# Designing a minibinder against a DUF4404 family protein

The target was a DUF4404 family protein from Gammaproteobacteria.

Target sequence: MVGALDMQKSLAEELAALQEELARASAADPDLLTLVSHVVHDVTTLTAEPLNAGRGKLRARLEAQVGVFESDHPGIAAAIRRVVDALADLGI

Starting minibinder: MSEKEIIKALVNFGLGILKIIFKVLLKGLKHADKKERKKLLKEFEEMEKQFEFYKEKAKDYDDEELKKLIKEAEKYIEKIIKEIN

Here is the predicted structure of the unmutated complex.
Amino acid sequence: MVGALDMQKSLAEELAALQEELARASAADPDLLTLVSHVVHDVTTLTAEPLNAGRGKLRARLEAQVGVFESDHPGIAAAIRRVVDALADLGI
Amino acid sequence: MSEKEIIKALVNFGLGILKIIFKVLLKGLKHADKKERKKLLKEFEEMEKQFEFYKEKAKDYDDEELKKLIKEAEKYIEKIIKEIN
């Protein structure tokens, strides 16, 4: 297990990786804008809620995004999974 | 890791992606029909509401960097909404 600073760094790194995958896919296929906006919304709303009873709902929403992207954009799906794992490591 | 640090990382992520989305919209906005535009508009309007909550968190933390990131993100959300309409 890594320290608290290392956990924050890991989340930031996984978010950067997700950002790259979304940017690449959106540039290649503008029709993905709705799906990309869902991911941005889900990730950014996590912290708007008190890190509280909404955790199960957030995980379910992010897992749904993995399912949406898994077939056609496995890189995005994998990056979302890693973000979910990083959040879980922080107790979110 | 503090709640503030997590929020800053997530807001910074959102801002980076919003900039990319806006750039893509400028190049290919007319690809979407009216139905698709309406769906996108609702999504970004919901995101705009969520950033009002972030704004209050930034005041509570008294964190100038977080305030700046949120303000910039709101600007991009507004730009995106305008381009969709």
């Amino acid at each position: 297990m890594v320290g608290a600073l290392d956990m924050q760094k890991s989340l930031a790194e996984e978010l950067a990786a997700l950002q790259e995958e979304l940017a690449r896919a959106s540039a290649a296929d503008p029709d993905l804008l709705t799906l990309v906006s869902h991911v941005v919304h889900d990730v950014t709303t996590l912290t708007a809620e008190p890190l509280n009873a909404g955790r199960g709902k957030l995980r379910a929403r992010l897992e749904a995004q993995v399912g949406v992207f898994e077939s056609d954009h496995p890189g995005i799906a994998a990056a979302i999974r890693r973000v979910v794992d990083a959040l879980a490591d922080l107790g979110i | 890791m503090s709640e503030k640090e997590i929020i800053k990382a997530l807001v910074n992520f959102g801002l980076g992606i919003l900039k990319i989305i806006f750039k893509v919209l400028l190049k290919g906005l007319k690809h979407a029909d009216k139905k698709e535009r309406k769906k996108l508009l609702k999504e970004f309007e919901e995101m705009e509401k969520q950033f009002e909550f972030y704004k209050e968190k930034a005041k509570d933390y008294d964190d100038e960097e977080l305030k700046k990131l949120i303000k910039e993100a709101e600007k991009y959300i507004e730009k995106i909404i305008k381009e969709i309409n």

All structures and binding outcomes here were computed, not measured.

## The first helix and its partners on the second

Round 1 tried Leu10Asn + Glu36Ser, which honestly looked like a large step backward in predicted binding from the starting design, the initial reference. Binder Leu10 had rested against target Thr47, and binder Glu36 had hydrogen-bonded to target Thr34. The mutant could not be placed reliably. Burying a polar amide where leucine had been was a plausible cost, though the shortened side chain at 36 may also have mattered.

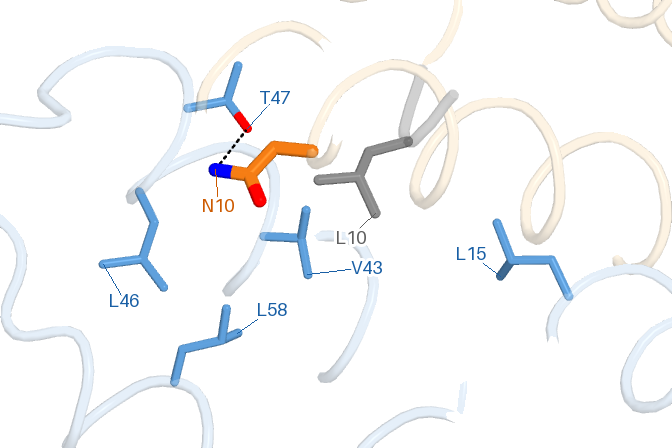
Leu10Asn, with the old side chain in gray, the new one in orange, and target residues including Val43, Leu46 and Thr47 in blue. Only one of the repeated predictions is pictured each time, with dashes for its possible hydrogen bonds; some don't hold up in repeat predictions, and the text doesn't count them.

With Leu10Val + Ile20Asp in round 2, affinity was predicted to rise, and this became the reference. Binder Val10 lay against target Val43 and Thr44, while binder Asp20 kept isoleucine's contact with target Ala23. Binder Phe13 also reached target Leu22 and Val40, although binder Glu3 and Ile21 gave up some packing. Perhaps the smaller, still nonpolar valine let the middle of the helix settle more closely.

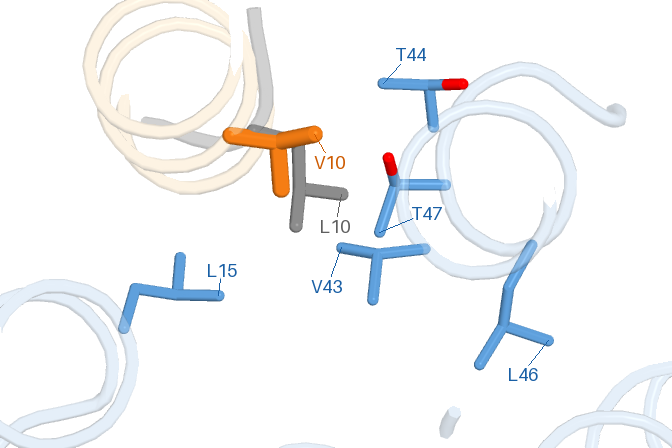
Leu10Val beside target Val43, Thr44, Leu46 and Thr47.

Set against that reference, the Phe13Trp + Glu36Phe variant of round 3 was modelled as a far weaker binder. Binder Phe13 had nestled among target Leu15, Leu18, Gln19, Leu22, Val40 and Val43. Tryptophan hydrogen-bonded to the target's Leu15 backbone but let go of Gln19 and Leu22, suggesting that the larger ring fitted less well. On the second helix, binder Phe36 leaned on target Asp31, and the hydrogen bond to target Thr34 was gone.

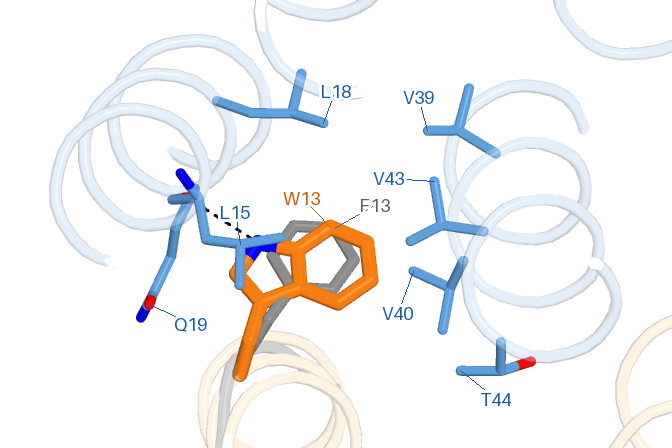
Phe13Trp among target Leu15, Leu18, Gln19, Val40 and Val43.

Round 4 assessed Phe13Glu + Ile21Gln, whose computed binding was far weaker than the reference's. No dependable complex emerged. Both mutations put polar groups on the binder's nonpolar face, replacing the ring at 13 and the isoleucine that had met target Leu33. A carboxylate among leucines and valines would probably have paid heavily for shedding its water.

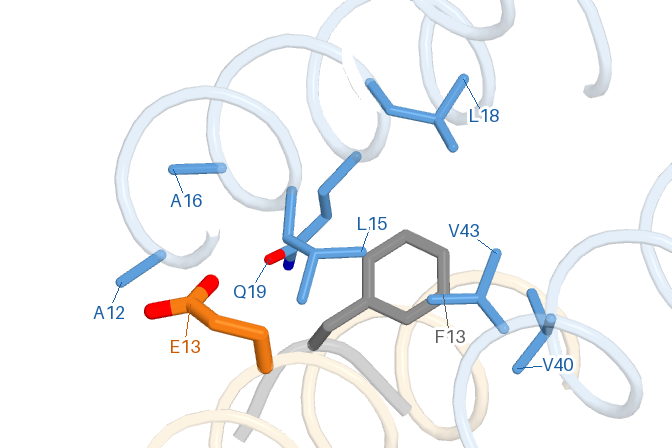
Phe13Glu with target Leu15, Leu18, Gln19, Val40 and Val43.

The predicted outcome of Phe13Leu + Glu46Lys in round 5 was a large loss, and the binder's placement was again uncertain. Leucine kept position 13 hydrophobic but may have been too small to span the patch that phenylalanine covered. The partner mutation reversed the charge of binder Glu46, which had lain against target His41, so either change could have been responsible.

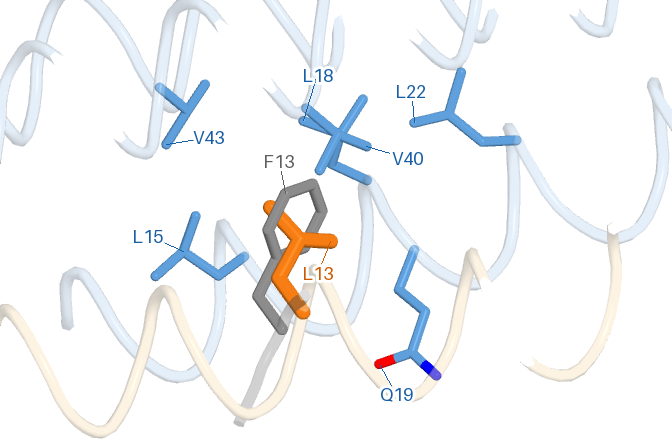
Phe13Leu with target Leu15, Leu18, Leu22, Val40 and Val43.

For Ile17Leu + Lys39His in round 6, expected affinity was greatly improved, and both mutations were carried forward. Binder Leu17 touched the same target residues as isoleucine had: Gln19, Leu22 and Val40. Binder His39 only grazed target Thr34, where lysine had packed. Elsewhere the backbone of binder Gly16 gained a hydrogen bond to target Gln19, and several packing contacts came and went. Moving the branch at 17 away from the backbone may have eased the fit, since leucine suits a helix well, but the contacts alone did not explain so large a gain.

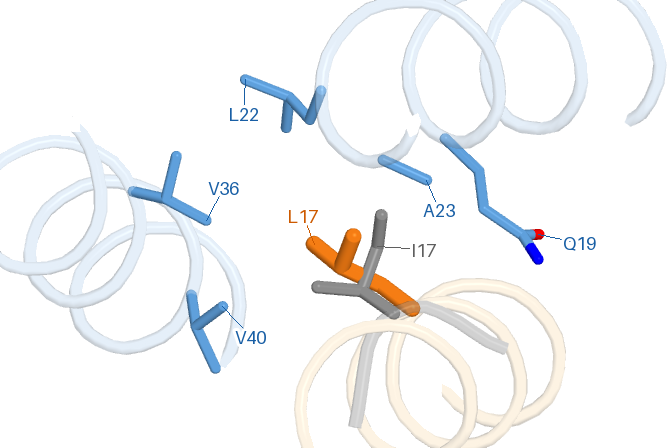
Ile17Leu facing target Gln19, Leu22, Ala23, Val36 and Val40.

## The flanks of the interface

Round 7 introduced Ile6Ala + Glu43Trp, and frankly the prediction looked like a major setback. Near the binder's N-terminus, Ile6 had been tucked against target Leu11, Leu51, Leu90 and Ile92, a hydrophobic cluster that alanine could scarcely reach. On the second helix, binder Trp43 kept glutamate's packing with target Leu33 and Thr34 and extended to Ser37, but lost the hydrogen bond to Thr34. Both the vacated space and the missing bond were likely costs.

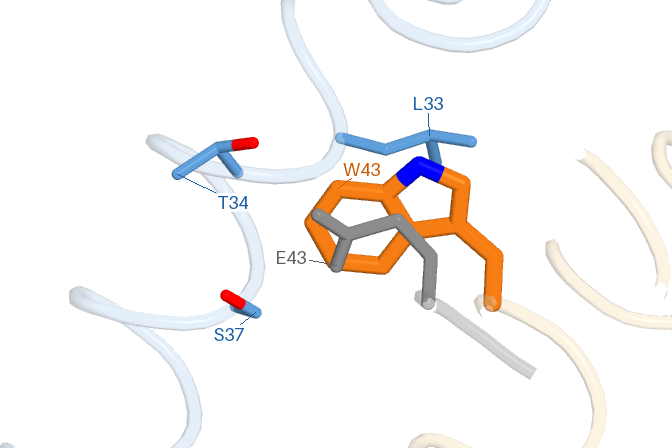
Glu43Trp next to target Leu33, Thr34 and Ser37.

When the binder carried Gly16Tyr + Phe53His in round 8, its computed affinity rose, making this the new reference. Binder Tyr16 laid its side chain against target Gln19, in place of glycine's backbone hydrogen bond. Binder Phe53 had touched target Thr44, Thr47 and Ala48; histidine stayed against Thr44 and hydrogen-bonded to Thr47. A polar ring plausibly suited those threonine hydroxyls, and replacing glycine may have steadied the first helix, but the two effects could not be separated.

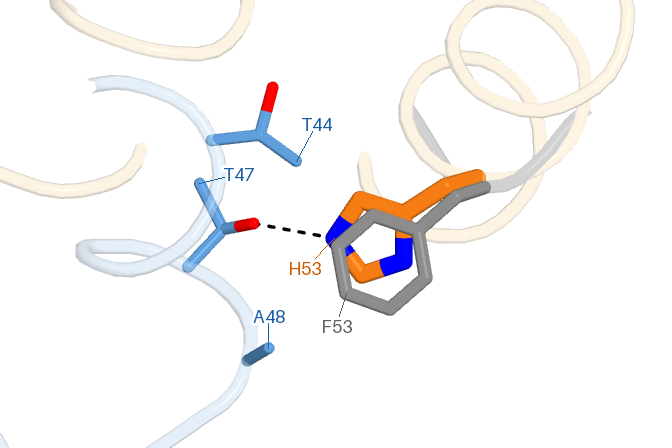
Phe53His alongside target Thr44, Thr47 and Ala48.

In round 9, Glu43Phe + Lys57Ser was predicted to bind far more weakly than this reference, and the model found no convincing arrangement for it. Binder Glu43 had hydrogen-bonded to target Thr34, and binder Lys57 to the backbone of target Thr47. Phenylalanine had no polar group to offer and serine had much less reach than lysine, so the second helix may have lost its hold at both sites.

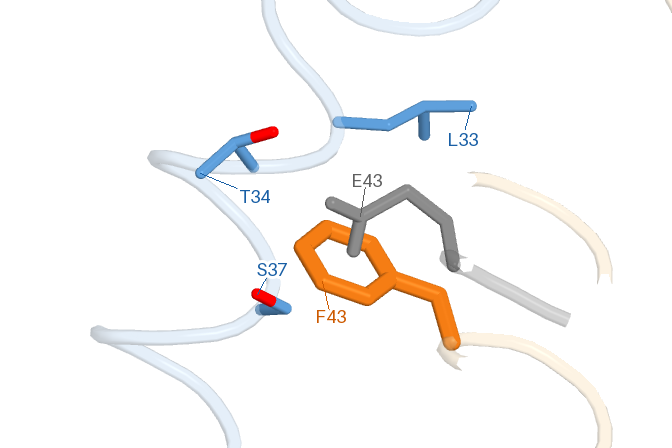
Glu43Phe, overlaid on the earlier design's pose, with target Leu33, Thr34 and Ser37.

## The central face of the first helix

Round 10 examined Leu17Ser + Asp20Ala, whose modelled binding fell far below the reference's. Binder Leu17 had by then been sitting against target Gln19, Leu22 and Ala23, whereas serine merely brushed Gln19 and Val40. Binder Ala20 still met target Ala23 but could not make the hydrogen bond to target Gln19 that Asp20 had in the reference. Trimming both side chains seemed to leave this stretch underpacked and short of a polar anchor.

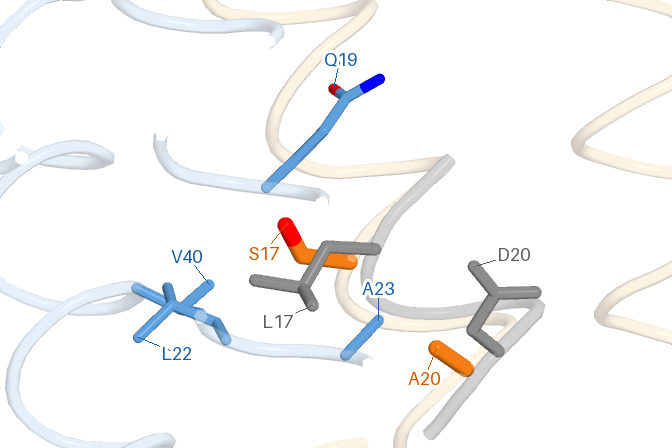
Leu17Ser + Asp20Ala opposite target Gln19, Leu22, Ala23 and Val40.

The computed result of Val10Lys + Phe13Glu in round 11 was a severe loss of binding, with no trustworthy structure to inspect. Binder Val10 had fitted against target Val43, Leu46 and Thr47, one helical turn from binder Phe13. Lysine and glutamate at that spacing could in principle have paired, but probably not well enough to offset burying charges against a largely nonpolar surface.

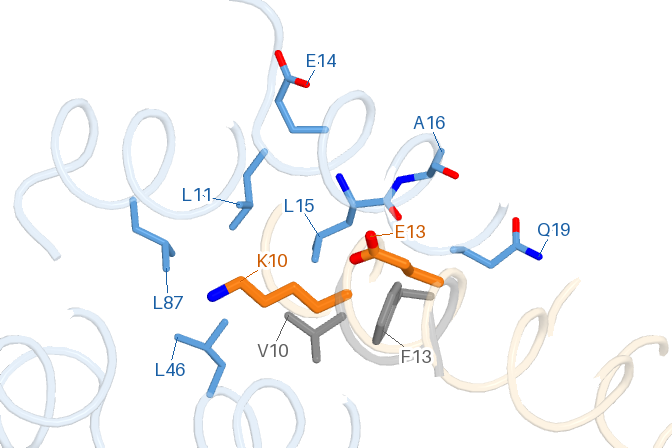
Val10Lys + Phe13Glu, overlaid on the earlier design's pose, with target Leu11, Glu14, Leu15, Gln19 and Leu46.

Predicted affinity for Leu17Gln + Val24Lys, in round 12, was badly compromised. The binder adopted a different pose altogether. Its Val24 had covered target Ser26, Ala27 and Pro30, and its Leu17 had sat by target Leu22. Now both new side chains hydrogen-bonded to target Gln8, and binder Gln17 also touched target Leu11. The more polar face apparently no longer matched its original site.

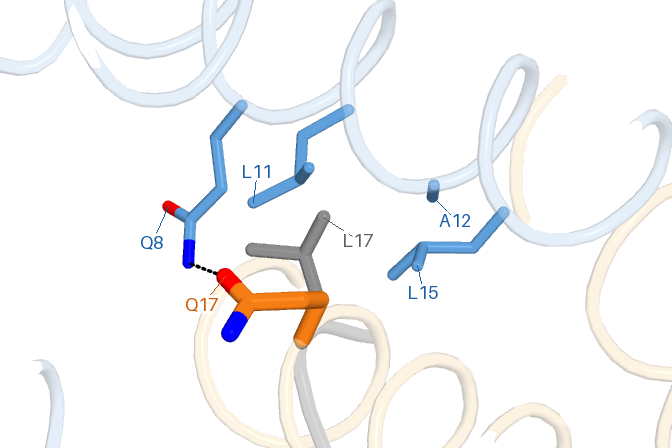
Leu17Gln, with the old binder overlaid on the new pose, near target Gln8, Leu11, Ala12 and Leu15.

The Leu17Ile + Gln50Glu mutant of round 13 looked, in the model, like a long step backward. Binder Ile17 kept target Gln19 and Ala23 but exchanged Leu22 for Val40, and binder Asp20 lost its hydrogen bond to target Gln19. On the second helix, binder Glu50 retained glutamine's bond to target Thr44, added one to His41 and left Val40. Together with round 6, this suggested a preference for leucine over isoleucine at 17, although the new charge at 50 could also have contributed.

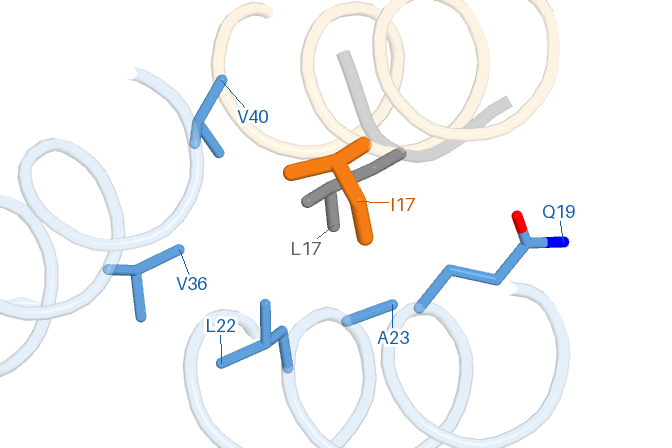
Leu17Ile against target Gln19, Leu22, Ala23, Val36 and Val40.

## The second helix and the edge near target Gln19

With Tyr16His + Tyr54Glu in round 14, affinity was expected to fall sharply. Binder His16 still rested on target Gln19. Binder Glu54 stayed against target Thr44 but hydrogen-bonded to target Thr47, where tyrosine had bonded to Thr44, and the neighboring binder His53 lost its Thr44 packing. These modest shifts did not readily account for the size of the drop, though the reduced aromatic surface was one possible cause.

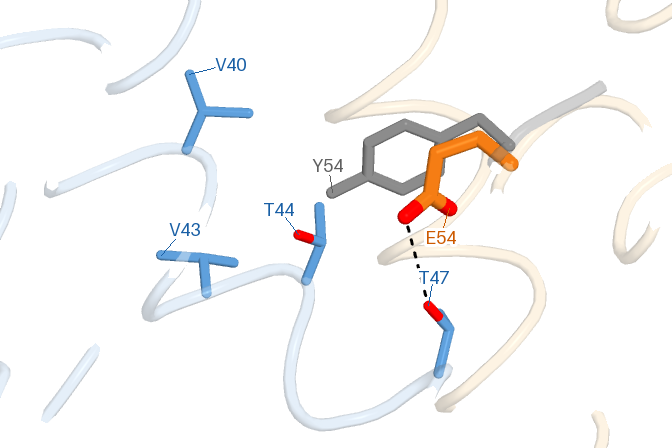
Tyr54Glu near target Val40, Val43, Thr44 and Thr47.

Compared with the reference, round 15's Glu43Leu + Met47His variant was a far weaker binder by prediction. Binder Leu43 held on to target Leu33 but lost both the packing and the hydrogen bond with target Thr34. Binder His47 kept methionine's contact with target Ser37 and added a hydrogen bond there, while binder Asp20 lost its bond to target Gln19. The new polar contact apparently did not make up for what was surrendered.

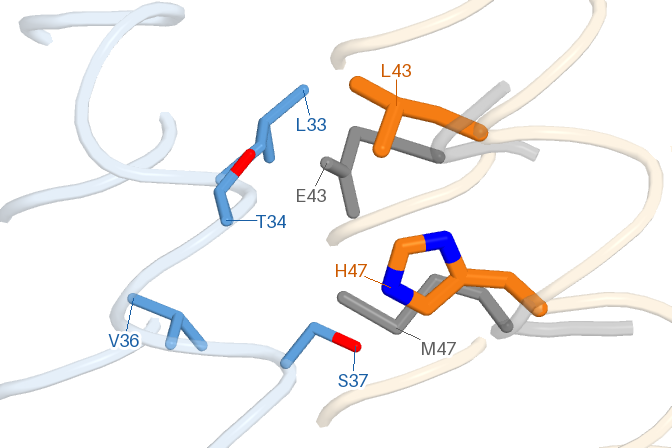
Glu43Leu + Met47His beside target Leu33, Thr34, Val36 and Ser37.

Round 16 turned to Tyr16Gly + Glu43Thr, whose computed binding was much weaker than that of the reference. Binder Gly16 hardly reached target Gln19. Binder Thr43 sat against target Ser37 and His41 instead of Leu33 and Thr34, and binder Glu3 and Ile6 both came away from target Leu51. Threonine was polar but perhaps too short to do glutamate's job, and glycine may have loosened the first helix.

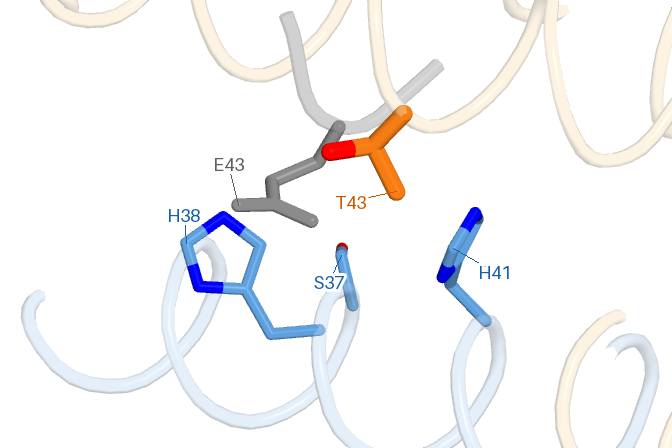
Glu43Thr, with the old binder overlaid on the new pose, near target Ser37, His38 and His41.

## Toward either end of the first helix

The modelled effect of Asp20Gln + Val24Ile in round 17 was a large loss. Binder Asp20 had hydrogen-bonded to target Gln19 and touched Ala23, while binder Val24 had met target Ser26, Ala27 and Pro30. Both replacements were slightly larger, and one removed a charge. Crowding was conceivable, but the complex was too uncertain to show why such mild changes cost so much.

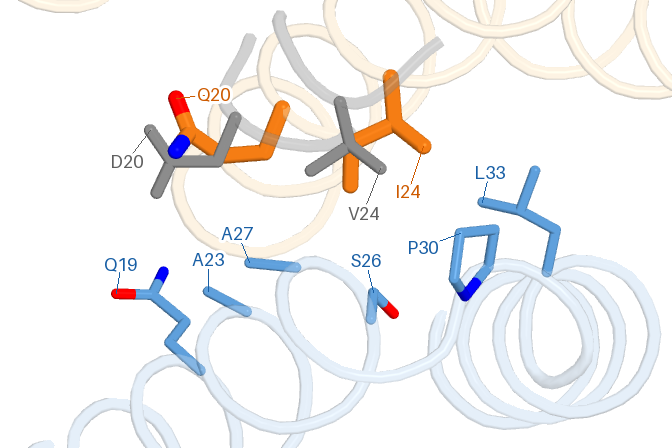
Asp20Gln + Val24Ile with target Gln19, Ala23, Ser26, Ala27 and Pro30.

For Val10Leu + His39Glu in round 18, predicted affinity was heavily compromised. Binder Leu10 kept target Val43 and Thr47 but touched Leu15 in place of Leu46. Further along, binder Phe13 lost target Leu22 and binder Leu17 lost target Ala23, though each found other packing. Binder Glu39 made no lasting contact, where histidine had skimmed target Pro30, Asp31 and Thr34. As in round 2, valine seemed to seat the helix better than leucine, but an added negative charge near target Asp31 was another possible explanation.

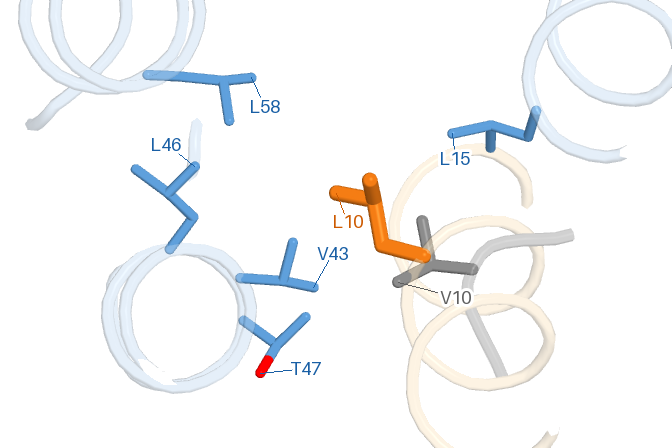
Val10Leu among target Leu15, Val43, Leu46, Thr47 and Leu58.

## The interface as a whole

The best design was the one from round 8, carrying Leu10Val + Gly16Tyr + Ile17Leu + Ile20Asp + Lys39His + Phe53His. It was predicted to bind far better than the starting design, and its interface was modelled with confidence.

Final sequence: MSEKEIIKAVVNFGLYLLKDIFKVLLKGLKHADKKERKHLLKEFEEMEKQFEHYKEKAKDYDDEELKKLIKEAEKYIEKIIKEIN

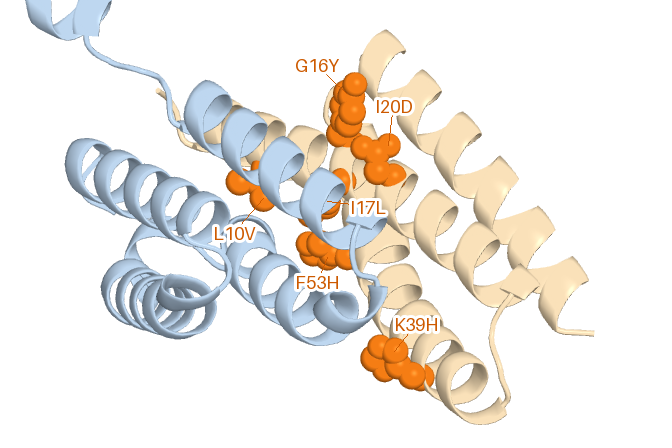
The whole final complex, with the target in pale blue, the binder in pale orange and the side chains that differ from the start as orange spheres.

Because every round changed two residues, the preferences at single positions remained inferences. On the binder's first helix, the predictions favored a hydrophobic stripe of closely matched sizes: Ile6 against target Leu11, Leu51 and Leu90, a compact Val10 against target Val43 and Leu46, Phe13 across target Leu15, Leu18 and Leu22, and Leu17 beside target Leu22 and Ala23. Binder Ile21 and Val24 continued the stripe toward target Leu33 and Pro30. At its edge, target Gln19 was best served by the binder's aromatic Tyr16 and short, hydrogen-bonding Asp20.

On the second helix, the predictions favored side chains that could both pack against and hydrogen-bond to the target's threonines: binder Glu43 with target Thr34, binder Gln50 and Tyr54 with target Thr44, and binder His53 and Lys57 with target Thr47. They disfavored designs with polar or charged residues in the hydrophobic stripe, with anything tried in place of binder Phe13 or Glu43, or with even small departures from the preferred shapes at binder positions 10, 17 and 24. An extra hydrogen bond alone was a poor guide to predicted binding, which was strongest when snug nonpolar packing and the surrounding polar contacts were kept together.